Stepwise mutation of a 67-residue minibinder against a bulb-type lectin domain-containing protein

The target is the bulb-type lectin domain-containing protein from Pilimelia terevasa, and the sequence used here may be only one domain of it. Bulb-type lectin domains are built largely from beta strands, and many are known to bind mannose.

Target sequence: MPKGNTLNAGDSIHAVLVGDRDAHFELKMQSDGNLVFRSYLNNGQNYVCWSIGAKGSGARAVYQNDGNFVVYVGNAAKWASDTAGKGGNSVSIDYSDTWYPGTDLWVGDTRINRGCRVP

The starting design is a minibinder of 67 residues, with an N-terminal strand followed by three helices.

Starting design: QHLVRLIRRKDGGYVFENPKDIRRLAEAYGVEREEDLEELKKKYPIRYKYARDALIRYLEEREKARQ

Backbone model:
Amino acid sequence: MPKGNTLNAGDSIHAVLVGDRDAHFELKMQSDGNLVFRSYLNNGQNYVCWSIGAKGSGARAVYQNDGNFVVYVGNAAKWASDTAGKGGNSVSIDYSDTWYPGTDLWVGDTRINRGCRVP
Amino acid sequence: QHLVRLIRRKDGGYVFENPKDIRRLAEAYGVEREEDLEELKKKYPIRYKYARDALIRYLEEREKARQ
Repeated sequence: MPKGNTLNAGDSIHAVLVGDRDAHFELKMQSDGNLVFRSYLNNGQNYVCWSIGAKGSGARAVYQNDGNFVVYVGNAAKWASDTAGKGGNSVSIDYSDTWYPGTDLWVGDTRINRGCRVP
Repeated sequence: QHLVRLIRRKDGGYVFENPKDIRRLAEAYGVEREEDLEELKKKYPIRYKYARDALIRYLEEREKARQ
């Protein structure tokens, strides 16, 4: 997700690892204001790899042009990645260097979570 | 192995980071026609849940291109 984009409440970023060990990963802006990074099994069972905690109804996650990734409720910043000026251009779910099948969560060039996998 | 990335909106809309990734996803999932979606749903309900609408759109656009 490039800079200048927003995950409104209910929006999500997905990464699908396609191959002999398929896996599904999700970063979701939940309606309770929790930003949650999950892995999914094919049966719908999921595992929370990382989250910020519920921040309030109607939250949105904004990837700002300054490089910060911020969760707002109204005009109040409730959580931030603290990545302003740290480089990169995408909030991304990318191949893990730790696990297969697994992914890492990135804000630009800053790793937020490492080794999200399906058990 | 391919990592396919997309943004899902709460209204069911999709934006792929690479516009060609939907073709790679269809190939990897064995979806060449609409009938293959029922098999995908049965075997891989999570793949189906997150990819169904994007795969349907891809199949429709491909069919238009053949007419």

All structures and outcomes below are computed, not measured: they are what a structure prediction model leads one to expect, and real binding may differ. The model does not place the starting design on the target with any confidence, so there is no reliable set of starting contacts to reason from. Each mutant is built on the current lead, which at the outset is the starting design itself, and it replaces that lead only if it is predicted to be better.

The first mutant carries the mutation Val4Lys, in the N-terminal strand of the binder. It is predicted to impair binding, and the starting design remains the current lead. Neither the old nor the new residue has a dependable position against the target, so the contacts cannot explain the result. The change itself replaces a hydrophobic side chain with a longer, positively charged one, which may suit this position less well.

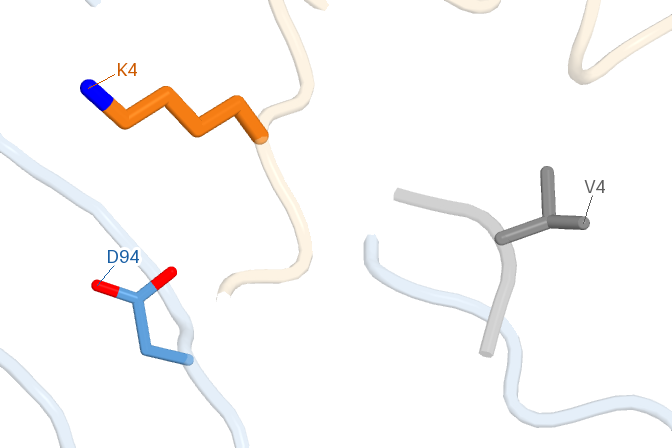
Close-up of Val4Lys with the old binder laid onto the new pose, showing the old side chain in gray, the new one in orange and target residue Asp94 in blue. These views use one predicted model apiece and draw its polar contacts as dashes; the description keeps to bonds found in a majority of the models.

The next mutant carries Tyr50Asn, in the third helix. The modelled interface deteriorates, and the starting design is kept. Again no trustworthy contacts exist on either side of the comparison. The mutation exchanges a large aromatic side chain for a small polar one, and the loss of aromatic surface is a possible, though unproven, reason.

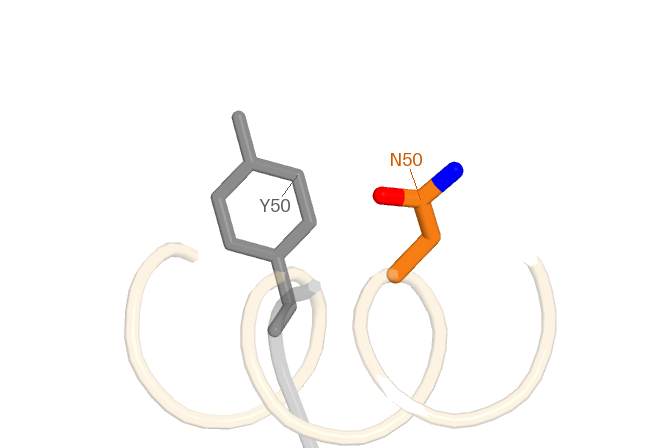
Close-up of Tyr50Asn with the old binder laid onto the new pose, where no target residue is close enough to be drawn.

Another mutant combines Leu6Asp, in the first strand, with Leu25Val, in the first helix. Predicted affinity is lower, and the current lead does not change. The placement is too uncertain to show what either residue does at the target. Putting a negative charge where a hydrophobic residue stood is the more drastic of the two changes, but the pair is tested together and neither mutation can be held responsible.

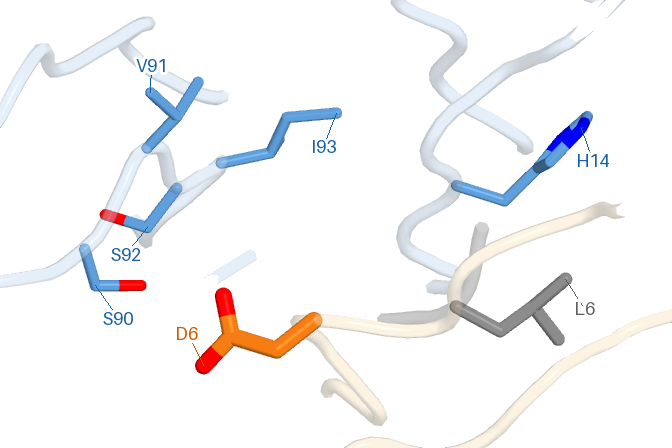
Close-up of Leu6Asp with the old binder laid onto the new pose, with target residues His14, Ser90, Val91, Ser92 and Ile93.

The next mutant returns to position 4 of the binder with Val4Leu. This too is predicted to impair binding, so the starting design stays in place. Unlike lysine, leucine keeps the position hydrophobic, so hydrophobic character alone does not appear to be enough here. Without a confident placement, the contacts offer no further explanation.

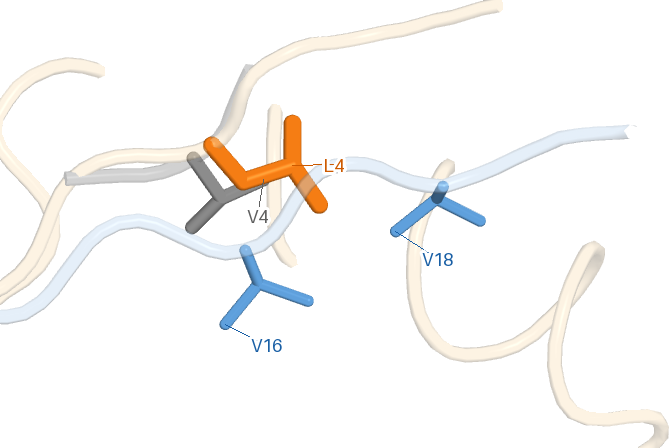
Close-up of Val4Leu with target residues Val16 and Val18.

His2Ala is the mutation in the next mutant, near the start of the first strand. The modelled interface becomes worse, and the current lead is retained. Alanine is smaller than histidine and lacks its polar ring, but no reliable contact shows whether that ring matters to the target.

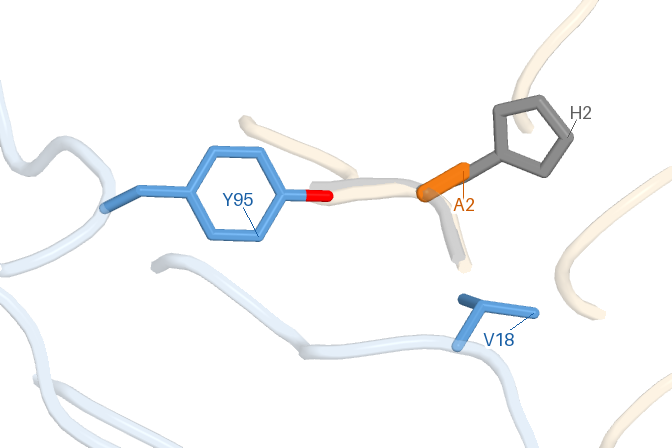
Close-up of His2Ala with target residues Val18 and Tyr95.

The next mutant joins two neighboring mutations in the first strand, Leu3Ile and Val4Ile. It is predicted to improve binding, and it becomes the current lead. The binder now has a confident predicted placement. Ile3 lies against Ala15, Leu17, Asp94 and Tyr95 of the target, and its backbone hydrogen-bonds to Tyr95. Ile4 pairs backbone to backbone with Val16 and rests its side chain on Val18. The likely reason is that hydrophobic isoleucine suits this largely hydrophobic patch. Since Val4Leu is unfavorable although leucine is the same size as isoleucine, bulk alone cannot be the explanation, and the two mutations are not separated.

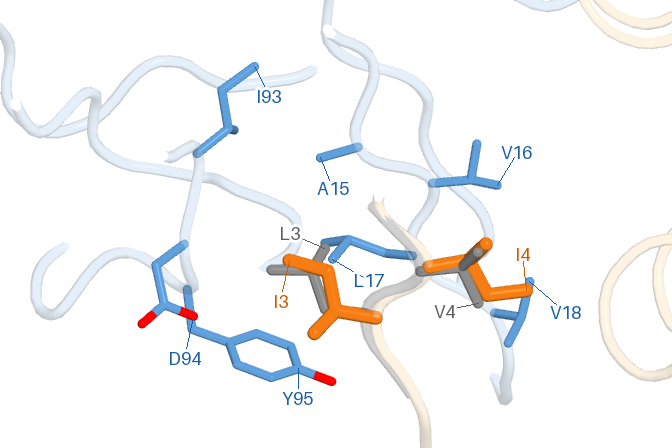
Close-up of Leu3Ile and Val4Ile with target residues Ala15, Val16, Leu17, Val18, Ile93, Asp94 and Tyr95.

His2Arg and Leu6Lys, both in the first strand, make up the next mutant. The modelled interface deteriorates severely, and the current lead stands. In that lead, His2 forms a backbone-to-backbone hydrogen bond with Val18 of the target, while Leu6 does the same with His14 and also lays its side chain against it. With both mutations present, the confident placement disappears. Adding two positive charges to this strand may be unfavorable, though the share of each is unknown.

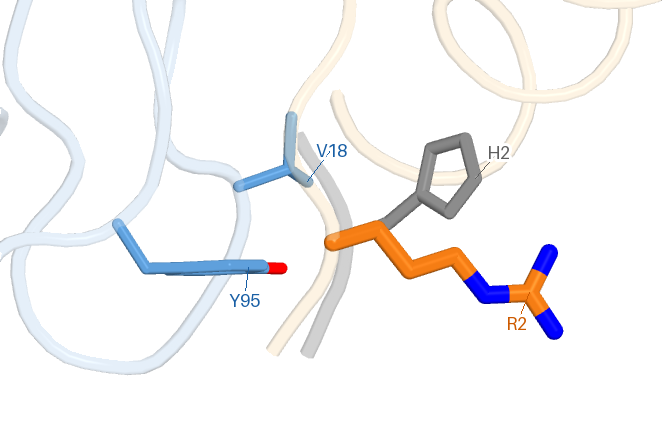
Close-up of His2Arg with target residues Val18 and Tyr95.

The next mutant pairs Ile3Val, in the first strand, with Tyr29Leu, in the first helix. Predicted affinity is much lower, and the current lead is kept. Before the change, Ile3 covers Ala15, Leu17, Asp94 and Tyr95, whereas Tyr29 makes only slight contact with Val16. Afterwards neither residue is placed reliably. Valine is smaller than isoleucine and may fill the patch less completely, but the simultaneous loss of an aromatic residue at position 29 prevents a firm assignment.

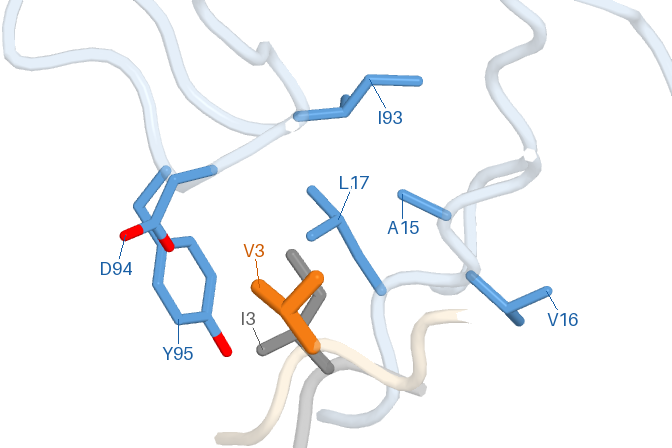
Close-up of Ile3Val with target residues Ala15, Val16, Leu17, Ile93, Asp94 and Tyr95.

Arg5Trp and Arg8Asn, again in the first strand, are combined in the next mutant. It is predicted to impair binding strongly, leaving the current lead unchanged. In the lead, the side chain of Arg5 hydrogen-bonds to the backbone of Ile93 and forms a salt bridge with Asp94 of the target, and Arg8 pairs through its backbone with Ser12. The mutant has no dependable placement. Both mutations remove a positive charge, but the pair does not reveal which change does the damage.

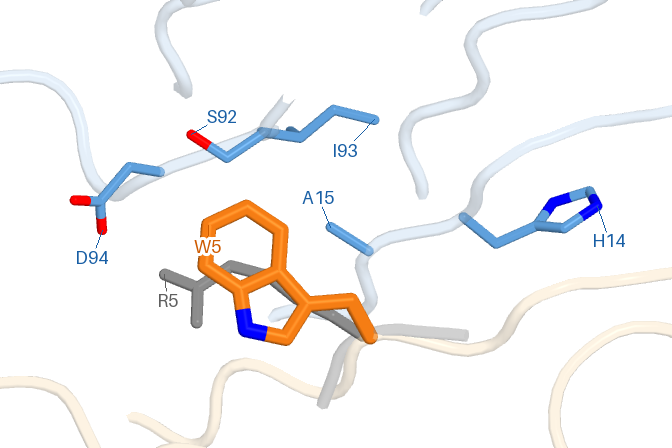
Close-up of Arg5Trp with target residues His14, Ala15, Ser92, Ile93 and Asp94.

The next mutant contains His2Val and Arg9Glu, near the two ends of the first strand. The modelled interface is far worse, and the current lead remains. His2 contributes its backbone pairing with Val18, while the side chain of Arg9 hydrogen-bonds to the backbone of Thr6 and forms a salt bridge with Asp11 of the target. Glutamate reverses the charge at position 9 and would probably repel Asp11. His2Val may also contribute, so the explanation stays partial.

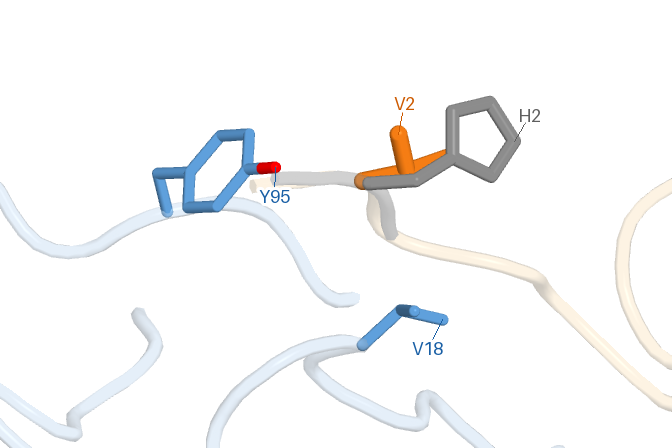
Close-up of His2Val with target residues Val18 and Tyr95.

The next mutant has the single mutation Gln1Met, in the loop at the N-terminus. Predicted affinity is essentially unchanged, and the current lead is not replaced. Gln1 hydrogen-bonds to Tyr100 of the target and packs against it. Met1 loses that hydrogen bond but spreads over Leu17, Arg21, Tyr95 and Tyr100. The wider, less polar contact may offset the lost polar one.

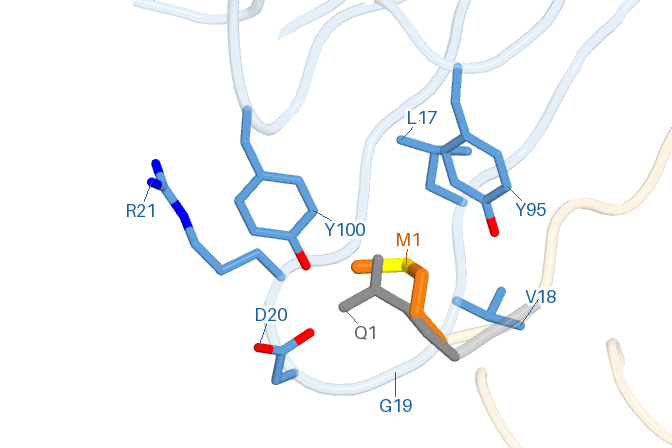
Close-up of Gln1Met with target residues Leu17, Val18, Gly19, Asp20, Arg21, Tyr95 and Tyr100.

Leu6Tyr, in the middle of the first strand, defines the next mutant. It is predicted to improve binding and becomes the current lead. Tyr6 keeps both of the contacts that Leu6 makes with His14 of the target, the backbone pairing and the side-chain packing. Elsewhere, Tyr50 of the binder now packs on Tyr40. A larger, aromatic side chain probably covers His14 better than leucine does.

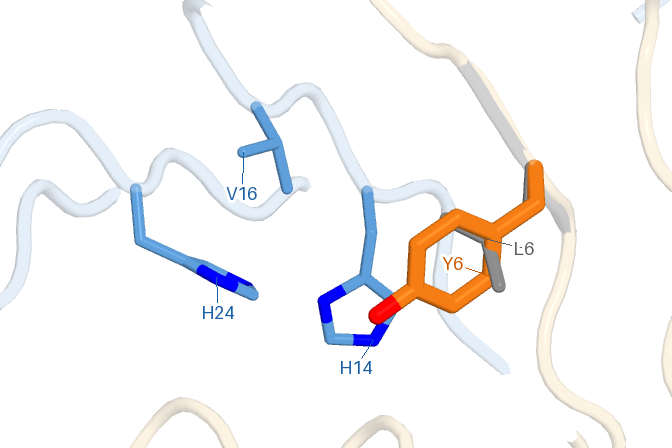
Close-up of Leu6Tyr with target residues His14, Val16 and His24.

The next mutant brings together Lys42Glu, in the second helix, and Tyr50Phe, in the third. The modelled interface improves greatly, and this mutant becomes the current lead. Position 42 has no steady contact with the target before or after. Phe50 stays packed on His14, His24 and Tyr40 but gives up the hydrogen bond that Tyr50 makes to Tyr40, and Gln1 no longer packs on Tyr100. The contacts therefore do not account for so large a gain. Phenylalanine is less polar than tyrosine, which may suit this aromatic cluster, but the effect of Lys42Glu is not isolated.

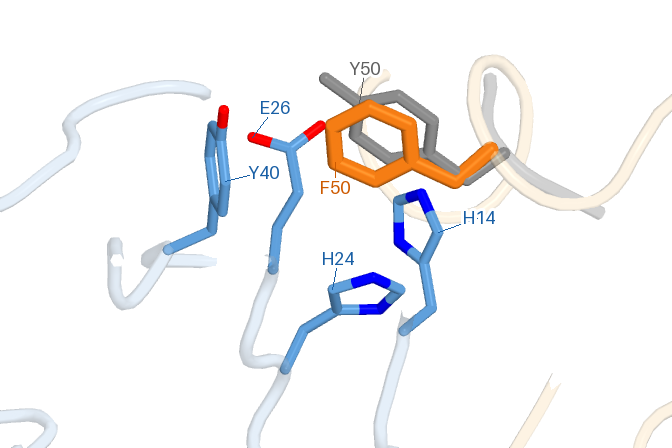
Close-up of Tyr50Phe with target residues His14, His24, Glu26 and Tyr40.

Arg5Ala, in the first strand, and Tyr44Trp, in the loop before the third helix, form the next mutant. Predicted affinity is about the same, and the current lead is retained. Ala5 gives up the salt bridge with Asp94 and the hydrogen bond to the backbone of Ile93, leaving only light contact with His14 and Ala15. Trp44 stays on Asn42 of the target, as Tyr44 does. Ile46 of the binder gains a backbone hydrogen bond to Asn42, while Ala28 loses its packing on Val18. The charge at position 5 may thus matter little, unless the other changes compensate for its loss.

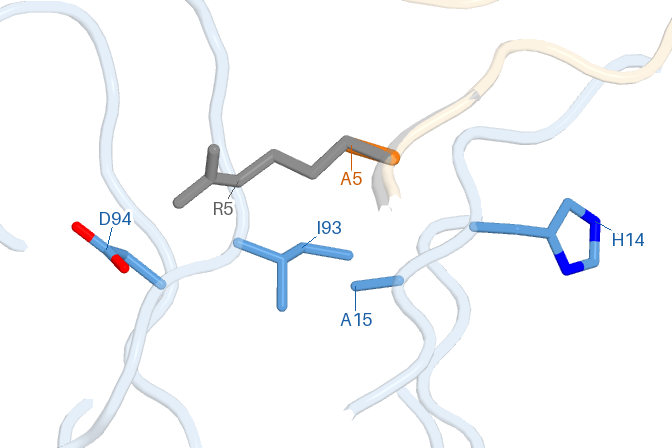
Close-up of Arg5Ala with target residues His14, Ala15, Ile93 and Asp94.

The next mutant carries Arg5Thr and Arg9Lys, both in the first strand. There is no meaningful change in predicted affinity, and the current lead stays. Thr5 only grazes Ile13, His14, Ala15 and Ile93 and has no salt bridge with Asp94. Lys9 still packs on Asp11 but loses the salt bridge and the hydrogen bond to the backbone of Thr6. Lysine does preserve the positive charge near Asp11, which may help to explain why the mutant holds its ground.

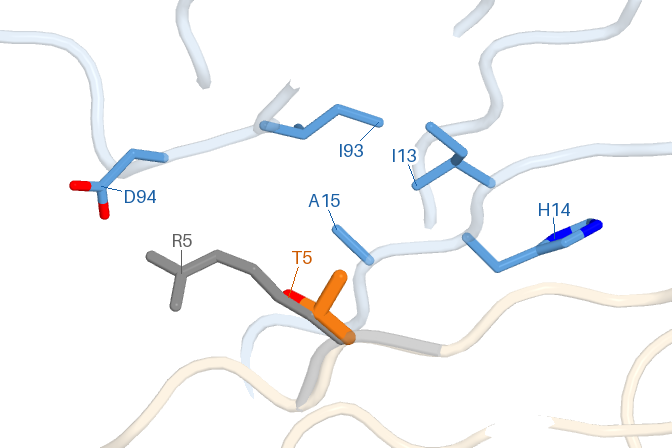
Close-up of Arg5Thr with target residues Ile13, His14, Ala15, Ile93 and Asp94.

Phe50Ile, in the third helix, is the only mutation in the next mutant. The modelled interface deteriorates severely, and the current lead is kept. Ile50 still packs on His14, His24 and Tyr40, the same target residues that Phe50 touches, while Arg9 loses its packing on Asp11. The list of partners explains little of the drop. The likelier cause is the loss of an aromatic ring beside these histidine and tyrosine side chains.

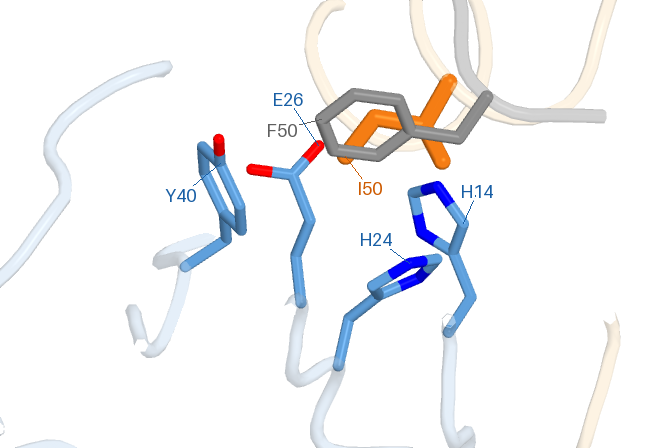
Close-up of Phe50Ile with target residues His14, His24, Glu26 and Tyr40.

The next mutant combines Ile7Pro and Arg8Met, side by side in the first strand. It is predicted to impair binding strongly, and the current lead stands. Ile7 packs on Met1 of the target, but Pro7 loses this and only skims Ser12 and Ile13. Met8 keeps the backbone pairing with Ser12 and the packing on His14 that Arg8 provides. Gln1 regains its packing on Tyr100 and Ile3 a backbone hydrogen bond to Tyr95, yet Leu25 comes away from Val16. The lost hydrophobic contact at position 7 may contribute, but the two mutations are not separated.

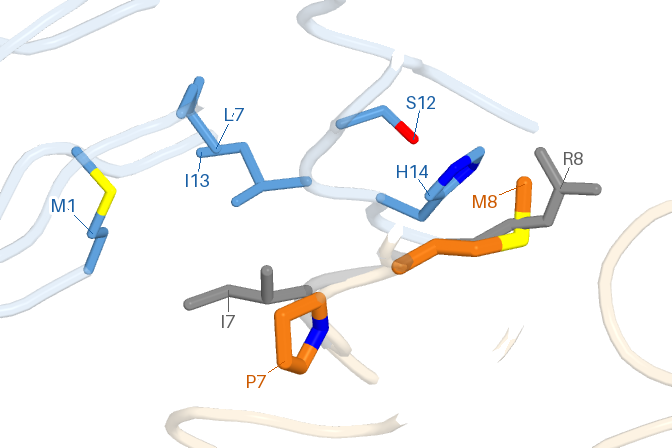
Close-up of Arg8Met and Ile7Pro with target residues Met1, Leu7, Ser12, Ile13 and His14.

The best design overall is therefore the mutant that introduced Lys42Glu and Tyr50Phe. Relative to the starting design it carries Leu3Ile, Val4Ile, Leu6Tyr, Lys42Glu and Tyr50Phe, and its predicted affinity is far higher.

Final design: QHIIRYIRRKDGGYVFENPKDIRRLAEAYGVEREEDLEELKEKYPIRYKFARDALIRYLEEREKARQ

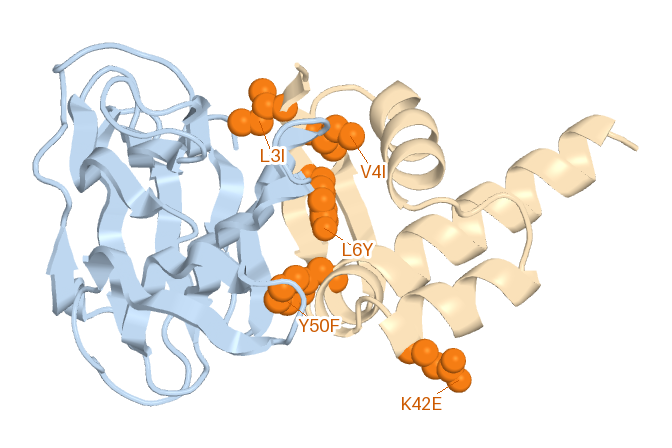
The whole final complex, with the target in pale blue, the binder in pale orange and the side chains that differ from the starting design as orange spheres.

Taken together, the predictions favor a binder whose first strand pairs with the target and whose third helix adds an aromatic contact. In the final model, the backbones of binder residues 2, 4, 6 and 8 pair with target residues Val18, Val16, His14 and Ser12. Isoleucine is favored at positions 3 and 4, where the target offers Ala15, Leu17, Val18 and Tyr95, although its benefit is seen only for the pair. Lysine and leucine at position 4 are both unfavorable in the starting design, and valine at position 3 is doubtful because it is tested alongside Tyr29Leu.

Aromatic side chains suit positions 6 and 50. Tyrosine at position 6 improves on leucine by itself, while aspartate and lysine there appear only in unfavorable combinations. At position 50, asparagine and isoleucine each lower predicted affinity on their own, which supports keeping an aromatic residue near His14, His24 and Tyr40. Whether phenylalanine truly surpasses tyrosine remains open, since it arrives with Lys42Glu.

A positive residue is sensible at position 9, facing Asp11, and glutamate is best avoided, though its only test includes His2Val. Position 5 appears more tolerant: arginine can reach Asp94, yet alanine and threonine are tolerated in the combinations tried. Position 1 accepts either glutamine or methionine. At position 7, the predictions favor keeping hydrophobic isoleucine against Met1 and avoiding proline, with the caution that Arg8Met accompanies that change. Finally, contact lists alone are an incomplete guide, since Phe50Ile keeps its partners and still fares far worse.